Student: I want to learn what makes a binder better against one target, the DUF86 domain-containing protein. What are the two starting sequences?

Tutor: The target, or the part of it modelled here, is this: MIESDAIRLRHMLDAAQRAMSFAARRSREDLDKDEMLTLSLVKCIEIIGEAATKVSDECQKTNPGIPWDDIIGMRNRLIHAYFDINRDIVWSTITEDLPSLVAELKAVLPDESEQQT
The binder is an 86-residue minibinder, and its starting design is this: SSKMTKDELISILRQYKKELEEGEDEEEVFQKMAAALRQYASDNGLDLNNSPDAEELFNIIDEVFSDDEDFFFLDIFFKLAELLSQ

Backbone model:
């Protein structure tokens, strides 16, 4: 795995973990009341998608367990639909989709001295 | 007029970003950033429960912090969002 791919995968992992951490102890209804929270979670999803677009084709092909097209497309689905943020999709992305992505990214990045082994 | 302009807010936030990078008291600096953001919102009639107004404030924060190479700016976004929600 080339160094630039590892950097991009680390960015994806860090942004996914941050989004999950900040959504912890919150609820779907909080997104209706707290616009700054909503925008911050959307920013994390944008970072994940943008980093994924910059991962090499070779790395994507050797890691087919990561749903590359879905990750890249999720950024576009959140921002471009009807000039509005779909808070249901934001919430389901973080609570339902990111946990498995984090697990896959940790499996690909085991050479760092991570606290999680 | 004593109304805070966008350029003044950006300059203030960049100063506080530098203070964070130099290892100043993080909590104190975050409180100062939140206060500047609230002052700008108040001066310009921004309602943070109104999506376009919150987006304007978020875009200013993003302009100041998003060019950073590491992820500590995500901590800044979430910390400021938490403080501004109070």
């Amino acid at each position: 795995m080339i160094e630039s791919d590892a950097i991009r995968l680390r960015h994806m992992l860090d942004a996914a973990q941050r989004a999950m951490s900040f959504a912890a102890r919150r609820s779907r209804e909080d997104l209706d009341k707290d616009e700054m929270l909503t925008l911050s979670l959307v920013k994390c999803i944008e970072i994940i998608g943008e980093a994924a677009t910059k991962v090499s084709d070779e790395c994507q092909k050797t890691n087919p367990g990561i749903p590359w097209d879905d990750i890249i497309g999720m950024r576009n689905r959140l921002i471009h639909a009807y000039f509005d943020i779909n808070r249901d999709i934001v919430w389901s992305t973080i609570t339902e989709d990111l946990p498995s992505l984090v697990a896959e990214l940790k499996a690909v990045l085991p050479d760092e001295s991570e606290q999680q082994t | 007029s004593s109304k805070m302009t966008k350029d003044e807010l950006i300059s203030i936030l960049r100063q506080y970003k530098k203070e964070l990078e130099e290892g100043e008291d993080e909590e104190e600096v975050f409180q100062k950033m939140a206060a500047a953001l609230r002052q700008y919102a108040s001066d310009n009639g921004l309602d943070l429960n109104n999506s376009p107004d919150a987006e304007e404030l978020f875009n200013i924060i993003d302009e100041v912090f998003s060019d950073d190479e590491d992820f500590f700016f995500l901590d800044i976004f979430f910390k400021l969002a938490e403080l501004l929600s109070q």
The structures and outcomes we discuss are all computed, not measured, so experiments could disagree with them.

Student: What does the site look like?

Tutor: It is mostly helical. Greasy target residues such as Phe22, Met36, Leu37, Leu39 and Ile47 sit among charged ones: Arg18, Lys43, Glu35 and Asp14. The binder covers them with its helices 3 and 4. On helix 3, Phe58 packs against Met36, Leu39 and Ser40, and Asp62 forms a salt bridge with Lys43. On helix 4, Phe78 reaches Phe22, Ser40, Leu41 and Cys44, Leu74 packs near Ala15 and Ile47, and Asp75 pairs with Arg18.

Student: The first mutant changes three residues: Ile61→Val on helix 3, and Phe77→Arg and Phe78→Leu on helix 4. Harmful or helpful?

Tutor: Harmful, by prediction, so the starting design remains the best so far. Phe77 packed on the target's Lys43, Phe78 filled the pocket around Phe22, and Ile61 only grazed Met36. The mutant has no reliable modelled pose, so its new contacts can't be read. One likely factor is that Arg77 brings a positive charge towards Lys43, which is also positive.

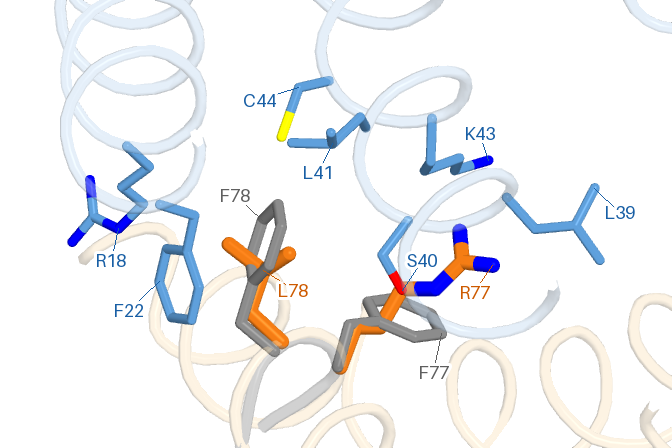
Phe78→Leu and Phe77→Arg near the target's Arg18, Phe22, Leu39, Ser40, Leu41, Lys43 and Cys44, with the old side chains in gray, the new in orange and the target in blue. In every panel, a dashed line is a polar contact in that particular model; the description keeps to bonds found in a majority of the models.

Student: Next come Leu48→Phe in a loop, Ala54→Glu on helix 3 and Phe78→Tyr. Do they undermine what the best design so far does well?

Tutor: Yes, the model expects them to, and the best design is unchanged. Leu48 made only slight contact with the target's Glu35, while Ala54 packed against it. Glu54 would put a second negative charge there, a plausible source of trouble. Phe78→Tyr can't be judged separately, because the pose is too uncertain.

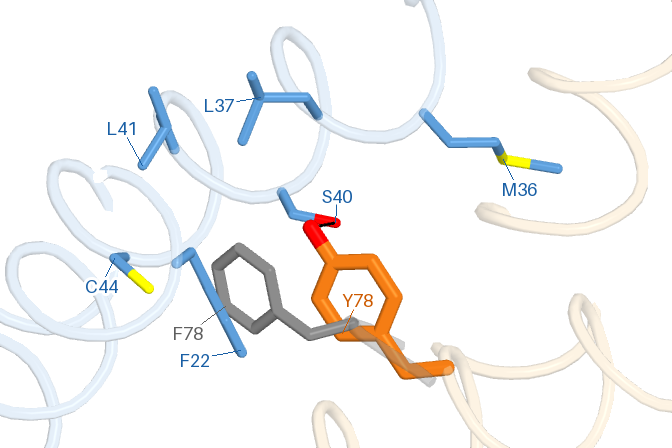
Phe78→Tyr near the target's Phe22, Met36, Leu37, Ser40, Leu41 and Cys44.

Student: Then Asn49→Gln in a loop, Phe71→Tyr at helix 4 and Ser85→Tyr near the chain's end. Is that neutral for binding?

Tutor: No, it is predicted to be detrimental, and the substitutions are dropped. Phe71 packed on the target's His11 and Asp14, Ser85 hydrogen-bonded to Asp34, and Asn49 was at the fringe by Lys33. Without a trustworthy pose, the contacts don't show which change matters.

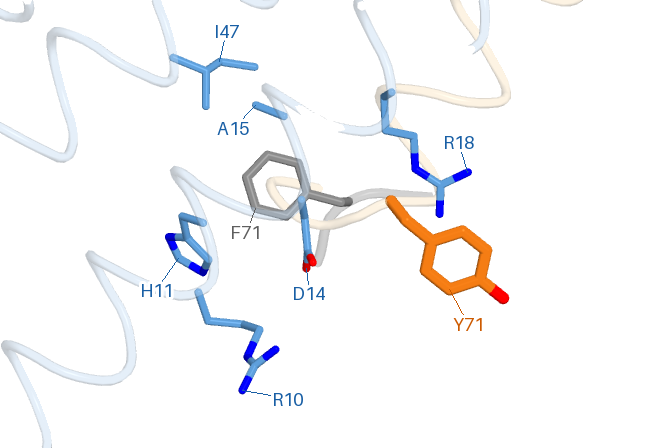
Phe71→Tyr, laid onto the earlier design's pose, near the target's Arg10, His11, Asp14, Ala15, Arg18 and Ile47.

Student: What about Glu26→Ile on helix 2, Phe78→Tyr again, and Leu84→Phe on helix 4? Harmful or helpful?

Tutor: Harmful, the predictions say, so the starting design still leads. Glu26 had no lasting contact with the target and Leu84 just brushed Met36, leaving Phe78 as the only one of the three that was well packed. Tyr78 adds a polar group in a largely greasy pocket, which may cost something, but the three changes can't be separated.

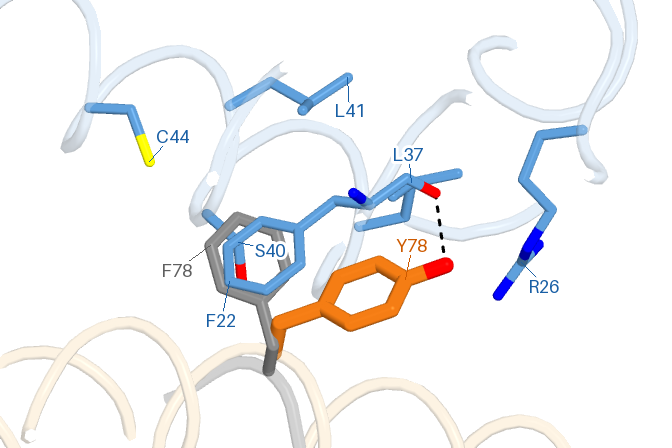
Phe78→Tyr near the target's Phe22, Arg26, Leu37, Ser40, Leu41 and Cys44.

Student: The next mutant has Ser66→His in a loop, with Asp75→Glu and Ala81→Leu on helix 4. Does it undermine the best design so far?

Tutor: Yes, in the model's estimate, and nothing is carried forward. Asp75 held a salt bridge with the target's Arg18, Ala81 packed on Met36, and Ser66 lay at the edge of Lys43. Glu75 keeps the negative charge, so loss of charge can't be the reason. The contacts leave this result unexplained.

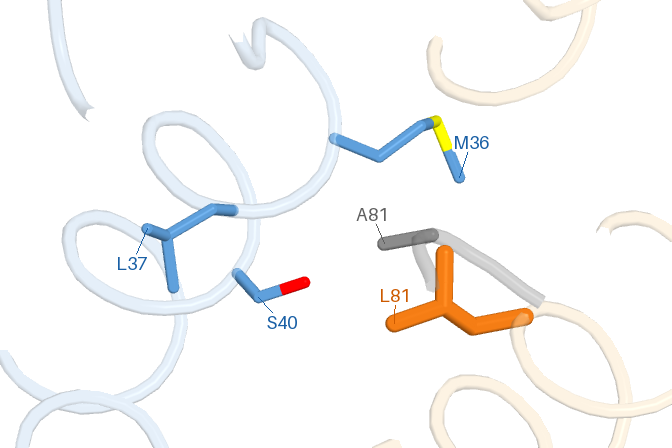
Ala81→Leu near the target's Met36, Leu37 and Ser40.

Student: Now Asn49→Ala, Phe71→Tyr and Leu84→Asn. Is this one neutral?

Tutor: No, it is computed to be detrimental, and the best design stands. Phe71 was the substantial contact, against the target's His11 and Asp14; Asn49 and Leu84 were peripheral, near Lys33 and Met36. Asn84 swaps a greasy side chain for a polar one beside Met36, which may contribute. The new pose is too unsure to say more.

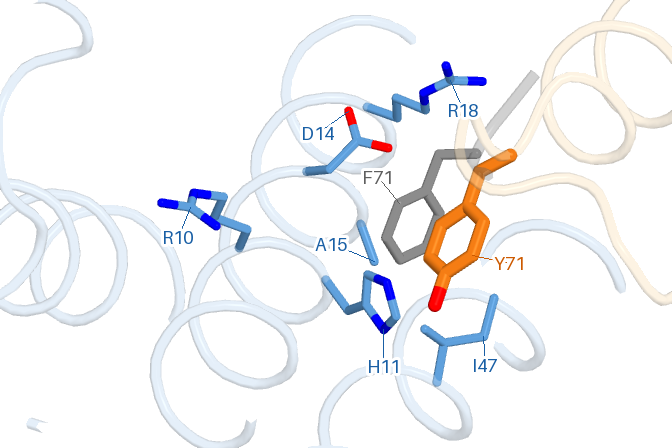
Phe71→Tyr near the target's Arg10, His11, Asp14, Ala15, Arg18 and Ile47.

Student: Three on helix 4 this time: Asp75→Ile, Phe77→Leu and Phe78→Gly. Harmful or helpful?

Tutor: Harmful, as predicted, so the starting design is kept. Ile75 can't form the salt bridge Asp75 had with the target's Arg18, and Gly78 has no side chain to fill the pocket by Phe22 and Cys44. Those losses probably matter, though Phe77, which packed on Lys43, changed as well.

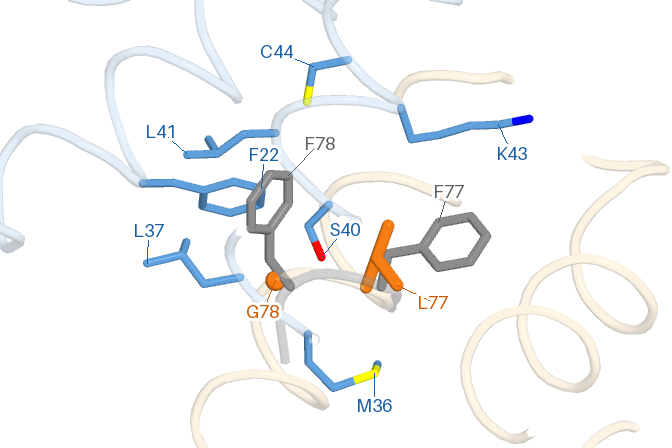
Phe78→Gly and Phe77→Leu near the target's Phe22, Met36, Leu37, Ser40, Leu41, Lys43 and Cys44.

Student: Next, Ser51→Pro at helix 3, with Phe77→Leu and Phe78→Tyr. Does that undermine the best design so far?

Tutor: No, it is predicted to keep pace, but without a gain it isn't adopted. Here the pose is readable. Pro51 still packs on the target's Glu35 but loses Ser51's hydrogen bond, and Leu77 stays on Lys43. Tyr78 keeps Phe22 but gives up Ser40, Leu41 and Cys44, and Ser85 loses its bond to Asp34. Why these losses cost so little isn't clear from the contacts.

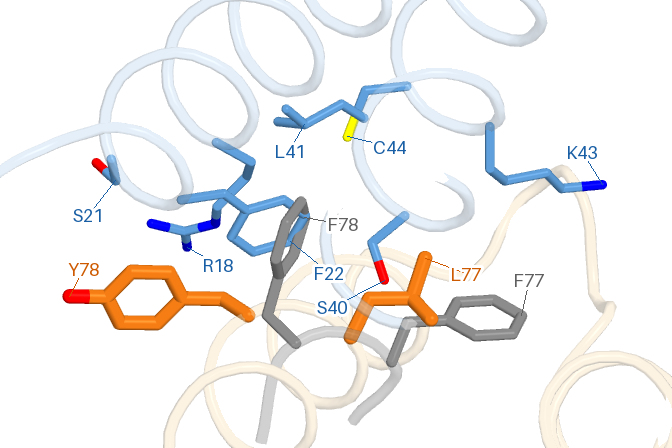
Phe78→Tyr and Phe77→Leu near the target's Arg18, Ser21, Phe22, Ser40, Leu41, Lys43 and Cys44.

Student: Then Ser11→Gly on helix 1, Phe71→Pro and Phe78→Tyr. Neutral?

Tutor: No, it is predicted to be beneficial, and this mutant becomes the best design so far. Residue 11 doesn't touch the target before or after. Pro71 still packs on His11 and Asp14. Tyr78 now packs on Phe22 and Leu37 and hydrogen-bonds to the target's Arg26. Elsewhere, Glu69 gains a backbone hydrogen bond to His11, and Leu74 also reaches Lys43. Tyr78's ring and polar group both find partners here, which may help, but the credit belongs to the set.

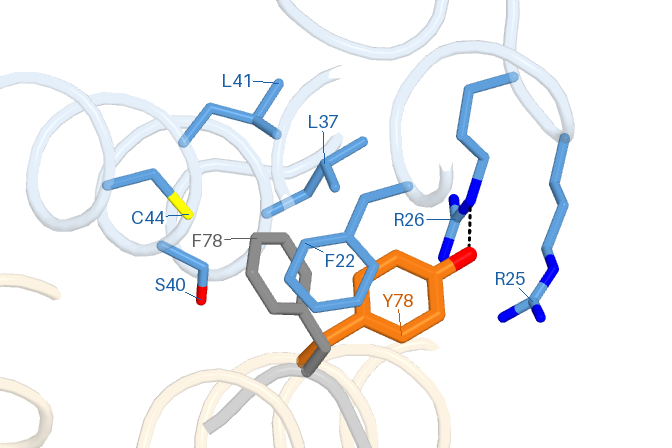
Phe78→Tyr near the target's Phe22, Arg25, Arg26, Leu37, Ser40, Leu41 and Cys44.

Student: Starting from that design, try Ser66→Thr, Leu74→Ala and Asp75→His. Harmful or helpful?

Tutor: Harmful, and by a large predicted margin, so the new best stays. Leu74 packed on the target's Ala15, Arg18, Phe22, Lys43 and Cys44, and Ala74 is much too small to cover all that. His75 also gives up a dependable negative charge facing Arg18. Either could be responsible; Ser66 was marginal, near Lys43.

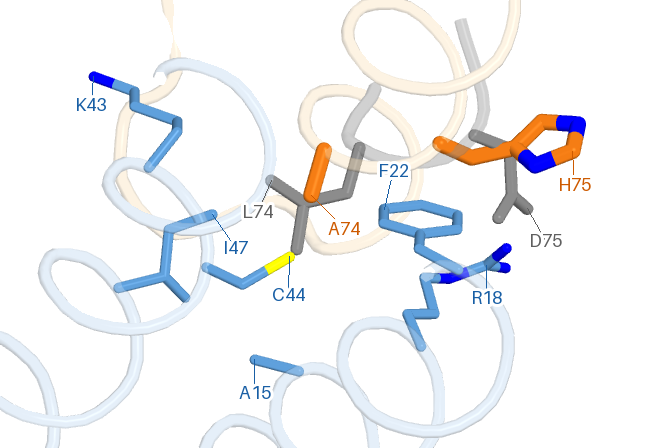
Leu74→Ala and Asp75→His near the target's Ala15, Arg18, Phe22, Lys43, Cys44 and Ile47.

Student: Now Ser51→Leu, Asp70→Asn in a loop and Glu82→Trp on helix 4. Do these undermine the best design so far?

Tutor: Yes, severely, according to the model, and they are discarded. All three residues made only light contact: Ser51 with the target's Glu35 and Phe83, Asp70 with His11, Glu82 with Arg26. Two of the changes remove negative charge near His11 and Arg26, which might hurt, but such slight contacts don't account for so large a drop.

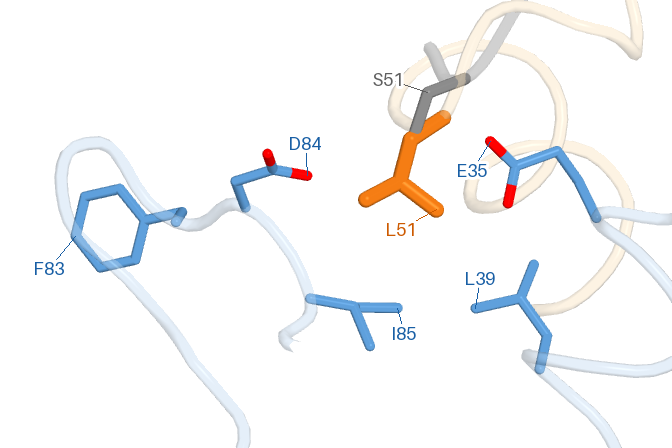
Ser51→Leu near the target's Glu35, Leu39, Phe83, Asp84 and Ile85.

Student: Phe58→Leu on helix 3, with Phe72→Met and Asp75→Gln on helix 4. Neutral?

Tutor: No, strongly detrimental by prediction, and the best design is unchanged. Phe58 packed on the target's Met36, Leu39, Ser40 and Lys43, and Leu58 offers less surface and no ring. Gln75 is uncharged, so the salt bridge with Arg18 goes too. Phe72 only skimmed Arg18. The first two losses are the likelier causes, but they can't be told apart.

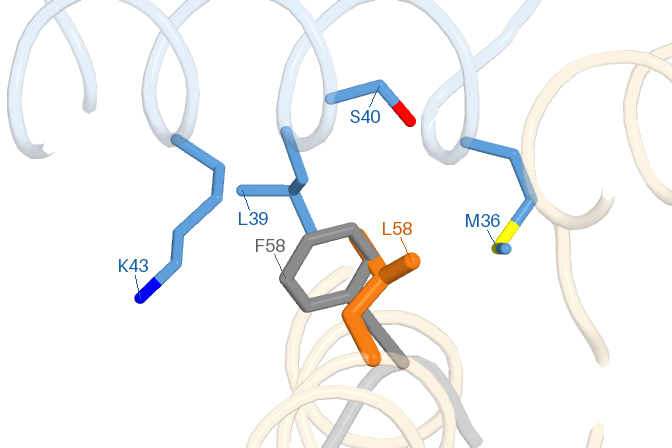
Phe58→Leu near the target's Met36, Leu39, Ser40 and Lys43.

Student: Next, Ala54→Gln, Asp75→Tyr and Tyr78→Val. Harmful or helpful?

Tutor: Harmful, again with a large predicted drop, so nothing changes hands. Val78 can neither make Tyr78's hydrogen bond to the target's Arg26 nor match its ring against Phe22 and Leu37. Tyr75 lacks the charge that paired with Arg18, and Ala54 had been packing on Glu35. Lost polar and charged partners are a reasonable guess at the cause.

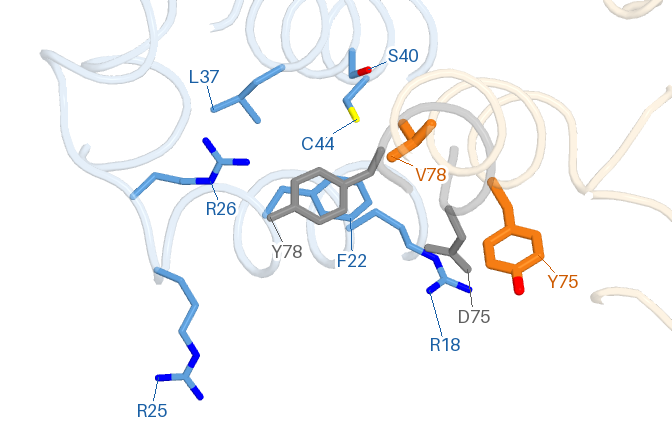
Tyr78→Val and Asp75→Tyr near the target's Arg18, Phe22, Arg25, Arg26, Leu37, Ser40 and Cys44.

Student: Then Leu74→Met, Ala81→Leu and Ser85→Ile. Does this mutant undermine the best design so far?

Tutor: No, it is predicted to build on it, by a large margin, and it becomes the new best. The binder's pose shifts. Met74 gives up Leu74's broad packing and only brushes the target's Ile47. Leu81 packs on Ser40, where Ala81 had Met36. Ile85 packs on Phe22, Met36 and Leu37, where Ser85 had merely grazed Asp34. Ser51 now packs on Glu35, Glu55 on Leu39, and Glu69 forms a salt bridge with Arg8. In exchange, Phe58 loses Ser40, and Phe73 loses Lys43 and Ile47. Greasy Ile85 among greasy neighbors probably helps, but no mutant isolates it.

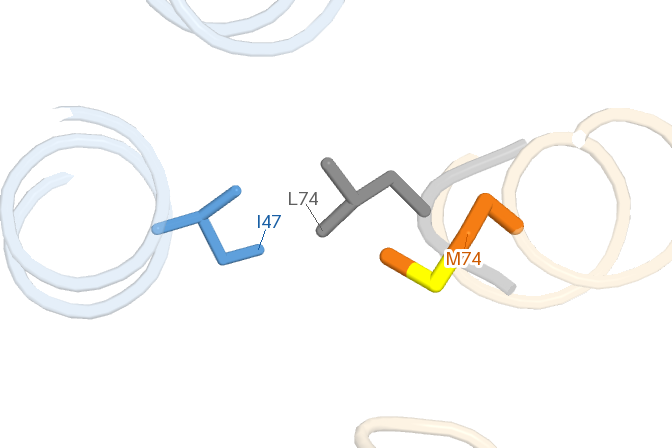
Leu74→Met near the target's Ile47, with the old binder laid onto the new pose.

Student: From there, three on helix 3: Ala54→Pro, Phe58→Arg and Asp62→Glu. Neutral?

Tutor: No, highly detrimental in the predictions, and the best design holds. Phe58 packed on the target's Met36, Leu39 and Lys43, and Arg58 would set a positive charge beside Lys43, a likely problem. Ala54 packed on Glu35. Glu62 retains the charge that Asp62 used to pair with Lys43, so its part is unclear.

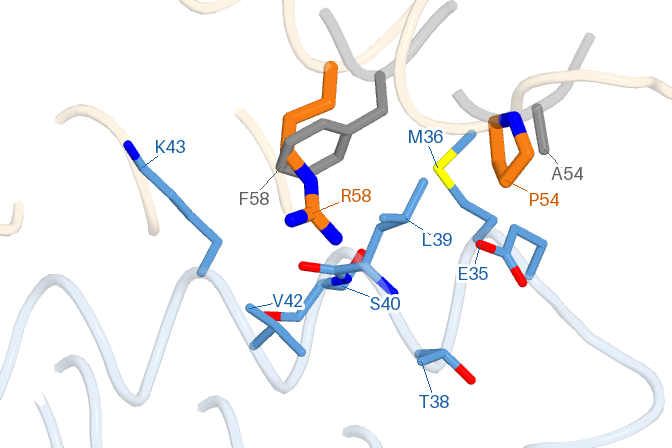
Phe58→Arg and Ala54→Pro, laid onto the earlier design's pose, near the target's Glu35, Met36, Thr38, Leu39, Ser40, Val42 and Lys43.

Student: Phe58→Leu again, with Glu69→Tyr in a loop and Tyr78→Arg. Harmful or helpful?

Tutor: Harmful, with another steep predicted fall, so the best design stays. In the shifted pose, Tyr78 packs on the target's Ala15, Arg18, Phe22 and Ile47, so Arg78 would bring like charge to Arg18. Tyr69 can't replace Glu69's salt bridge with Arg8, and Phe58's packing is altered as well. Any of these may contribute.

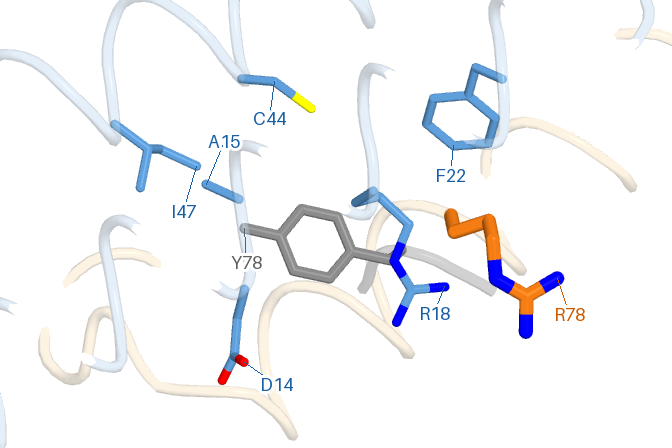
Tyr78→Arg near the target's Asp14, Ala15, Arg18, Phe22, Cys44 and Ile47.

Student: Now Glu55→Arg on helix 3, Asp67→Gly in a loop and Glu82→Gly. Do they undermine the best design so far?

Tutor: No, the mutant is predicted to keep pace, though it doesn't replace the best. Arg55 stays packed on the target's Leu39 and adds a salt bridge with Glu35. Gly82 barely meets Phe22, where Glu82 had packed, and residue 67 makes no steady contact either way. The gain and the loss may offset each other.

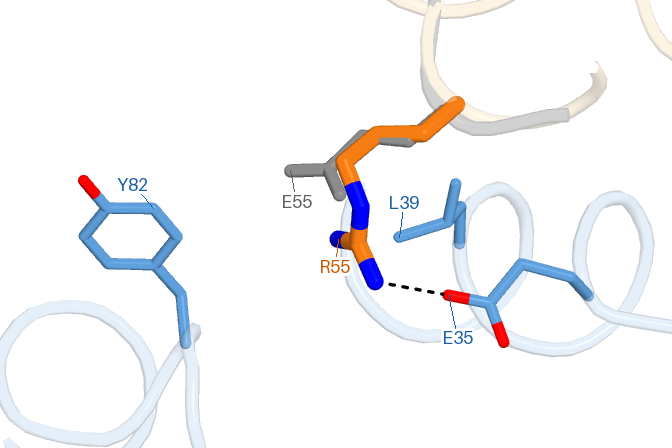
Glu55→Arg near the target's Glu35, Leu39 and Tyr82.

Student: Asp62→Arg, Ser66→Pro and Ile85→Ala. Neutral?

Tutor: No, severely detrimental by prediction, and the best design remains. Arg62 would face the target's Lys43 with like charge instead of Asp62's salt bridge. Ala85 is too small to match Ile85's packing on Phe22, Met36 and Leu37. Both are plausible causes; Ser66 had no steady contact.

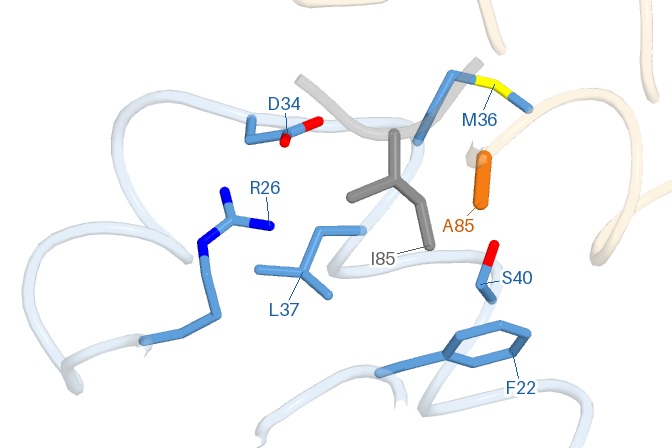
Ile85→Ala near the target's Phe22, Arg26, Asp34, Met36, Leu37 and Ser40.

Student: Last, Asp62→Leu, Leu81→Gln and Ile85→Val. Harmful or helpful?

Tutor: Harmful, by a wide predicted margin, so the best design is not replaced. Leu62 has no charge to offer the target's Lys43, which is the clearest likely loss. Leu81 had packed on Ser40. Val85 is still greasy, only slightly smaller than Ile85, so its share is uncertain.

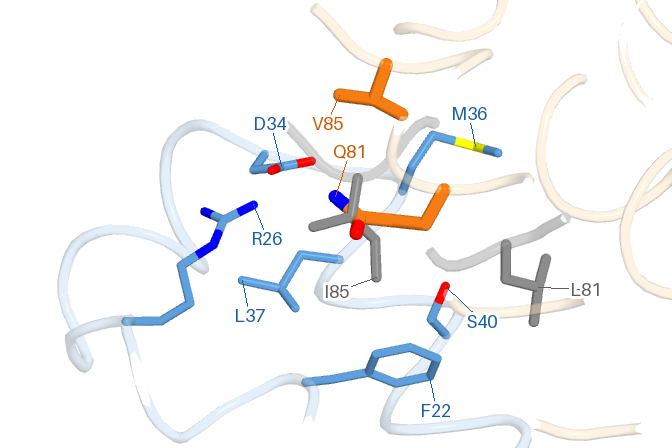
Leu81→Gln and Ile85→Val near the target's Phe22, Arg26, Asp34, Met36, Leu37 and Ser40.

Student: So which design is the overall best?

Tutor: The mutant that brought in Met74, Leu81 and Ile85, on top of Gly11, Pro71 and Tyr78. It is predicted to be far better than the start, with a confident modelled interface. Its sequence is this: SSKMTKDELIGILRQYKKELEEGEDEEEVFQKMAAALRQYASDNGLDLNNSPDAEELFNIIDEVFSDDEDPFFMDIFYKLLELLIQ

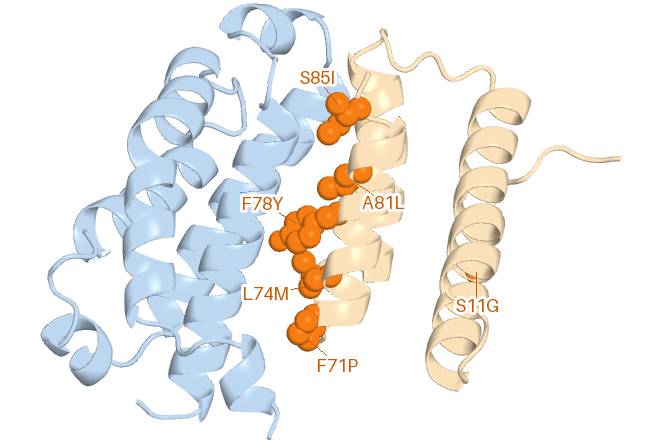
The whole final complex, with the target in pale blue, the binder in pale orange and the side chains that differ from the start as orange spheres.

Student: What does this target want from a binder?

Tutor: The predictions favor acids opposite its basic residues. Asp75 faces Arg18 and Asp62 faces Lys43, and every mutant that changed either one fared worse, even with Glu, though always alongside other changes. Glu69, paired with Arg8, also looks worth keeping.

They favor a ring at position 58, against Met36 and Leu39: Leu and Arg there both came with large losses. Position 78 also seems to want an aromatic residue near Phe22. Leu, Gly, Val and Arg all appeared in losing mutants, while Tyr's fortunes varied with its companions. At position 85, by Phe22, Met36 and Leu37, greasy Ile belongs to the best design, and mutants with Tyr, Ala or Val did worse.

Some positions depend on context. Leu81 appears in both a losing mutant and the best one, and Met74 works in the shifted pose, whereas Ala74 came with a large loss. Position 55 has more freedom, since Arg was tolerated there.

What to avoid, then, is positive charge beside Lys43 or Arg18, extra negative charge beside Glu35, and shrinking the side chains that fill the greasy pocket. Because substitutions always came in threes, treat these as well-supported suspicions, not proofs.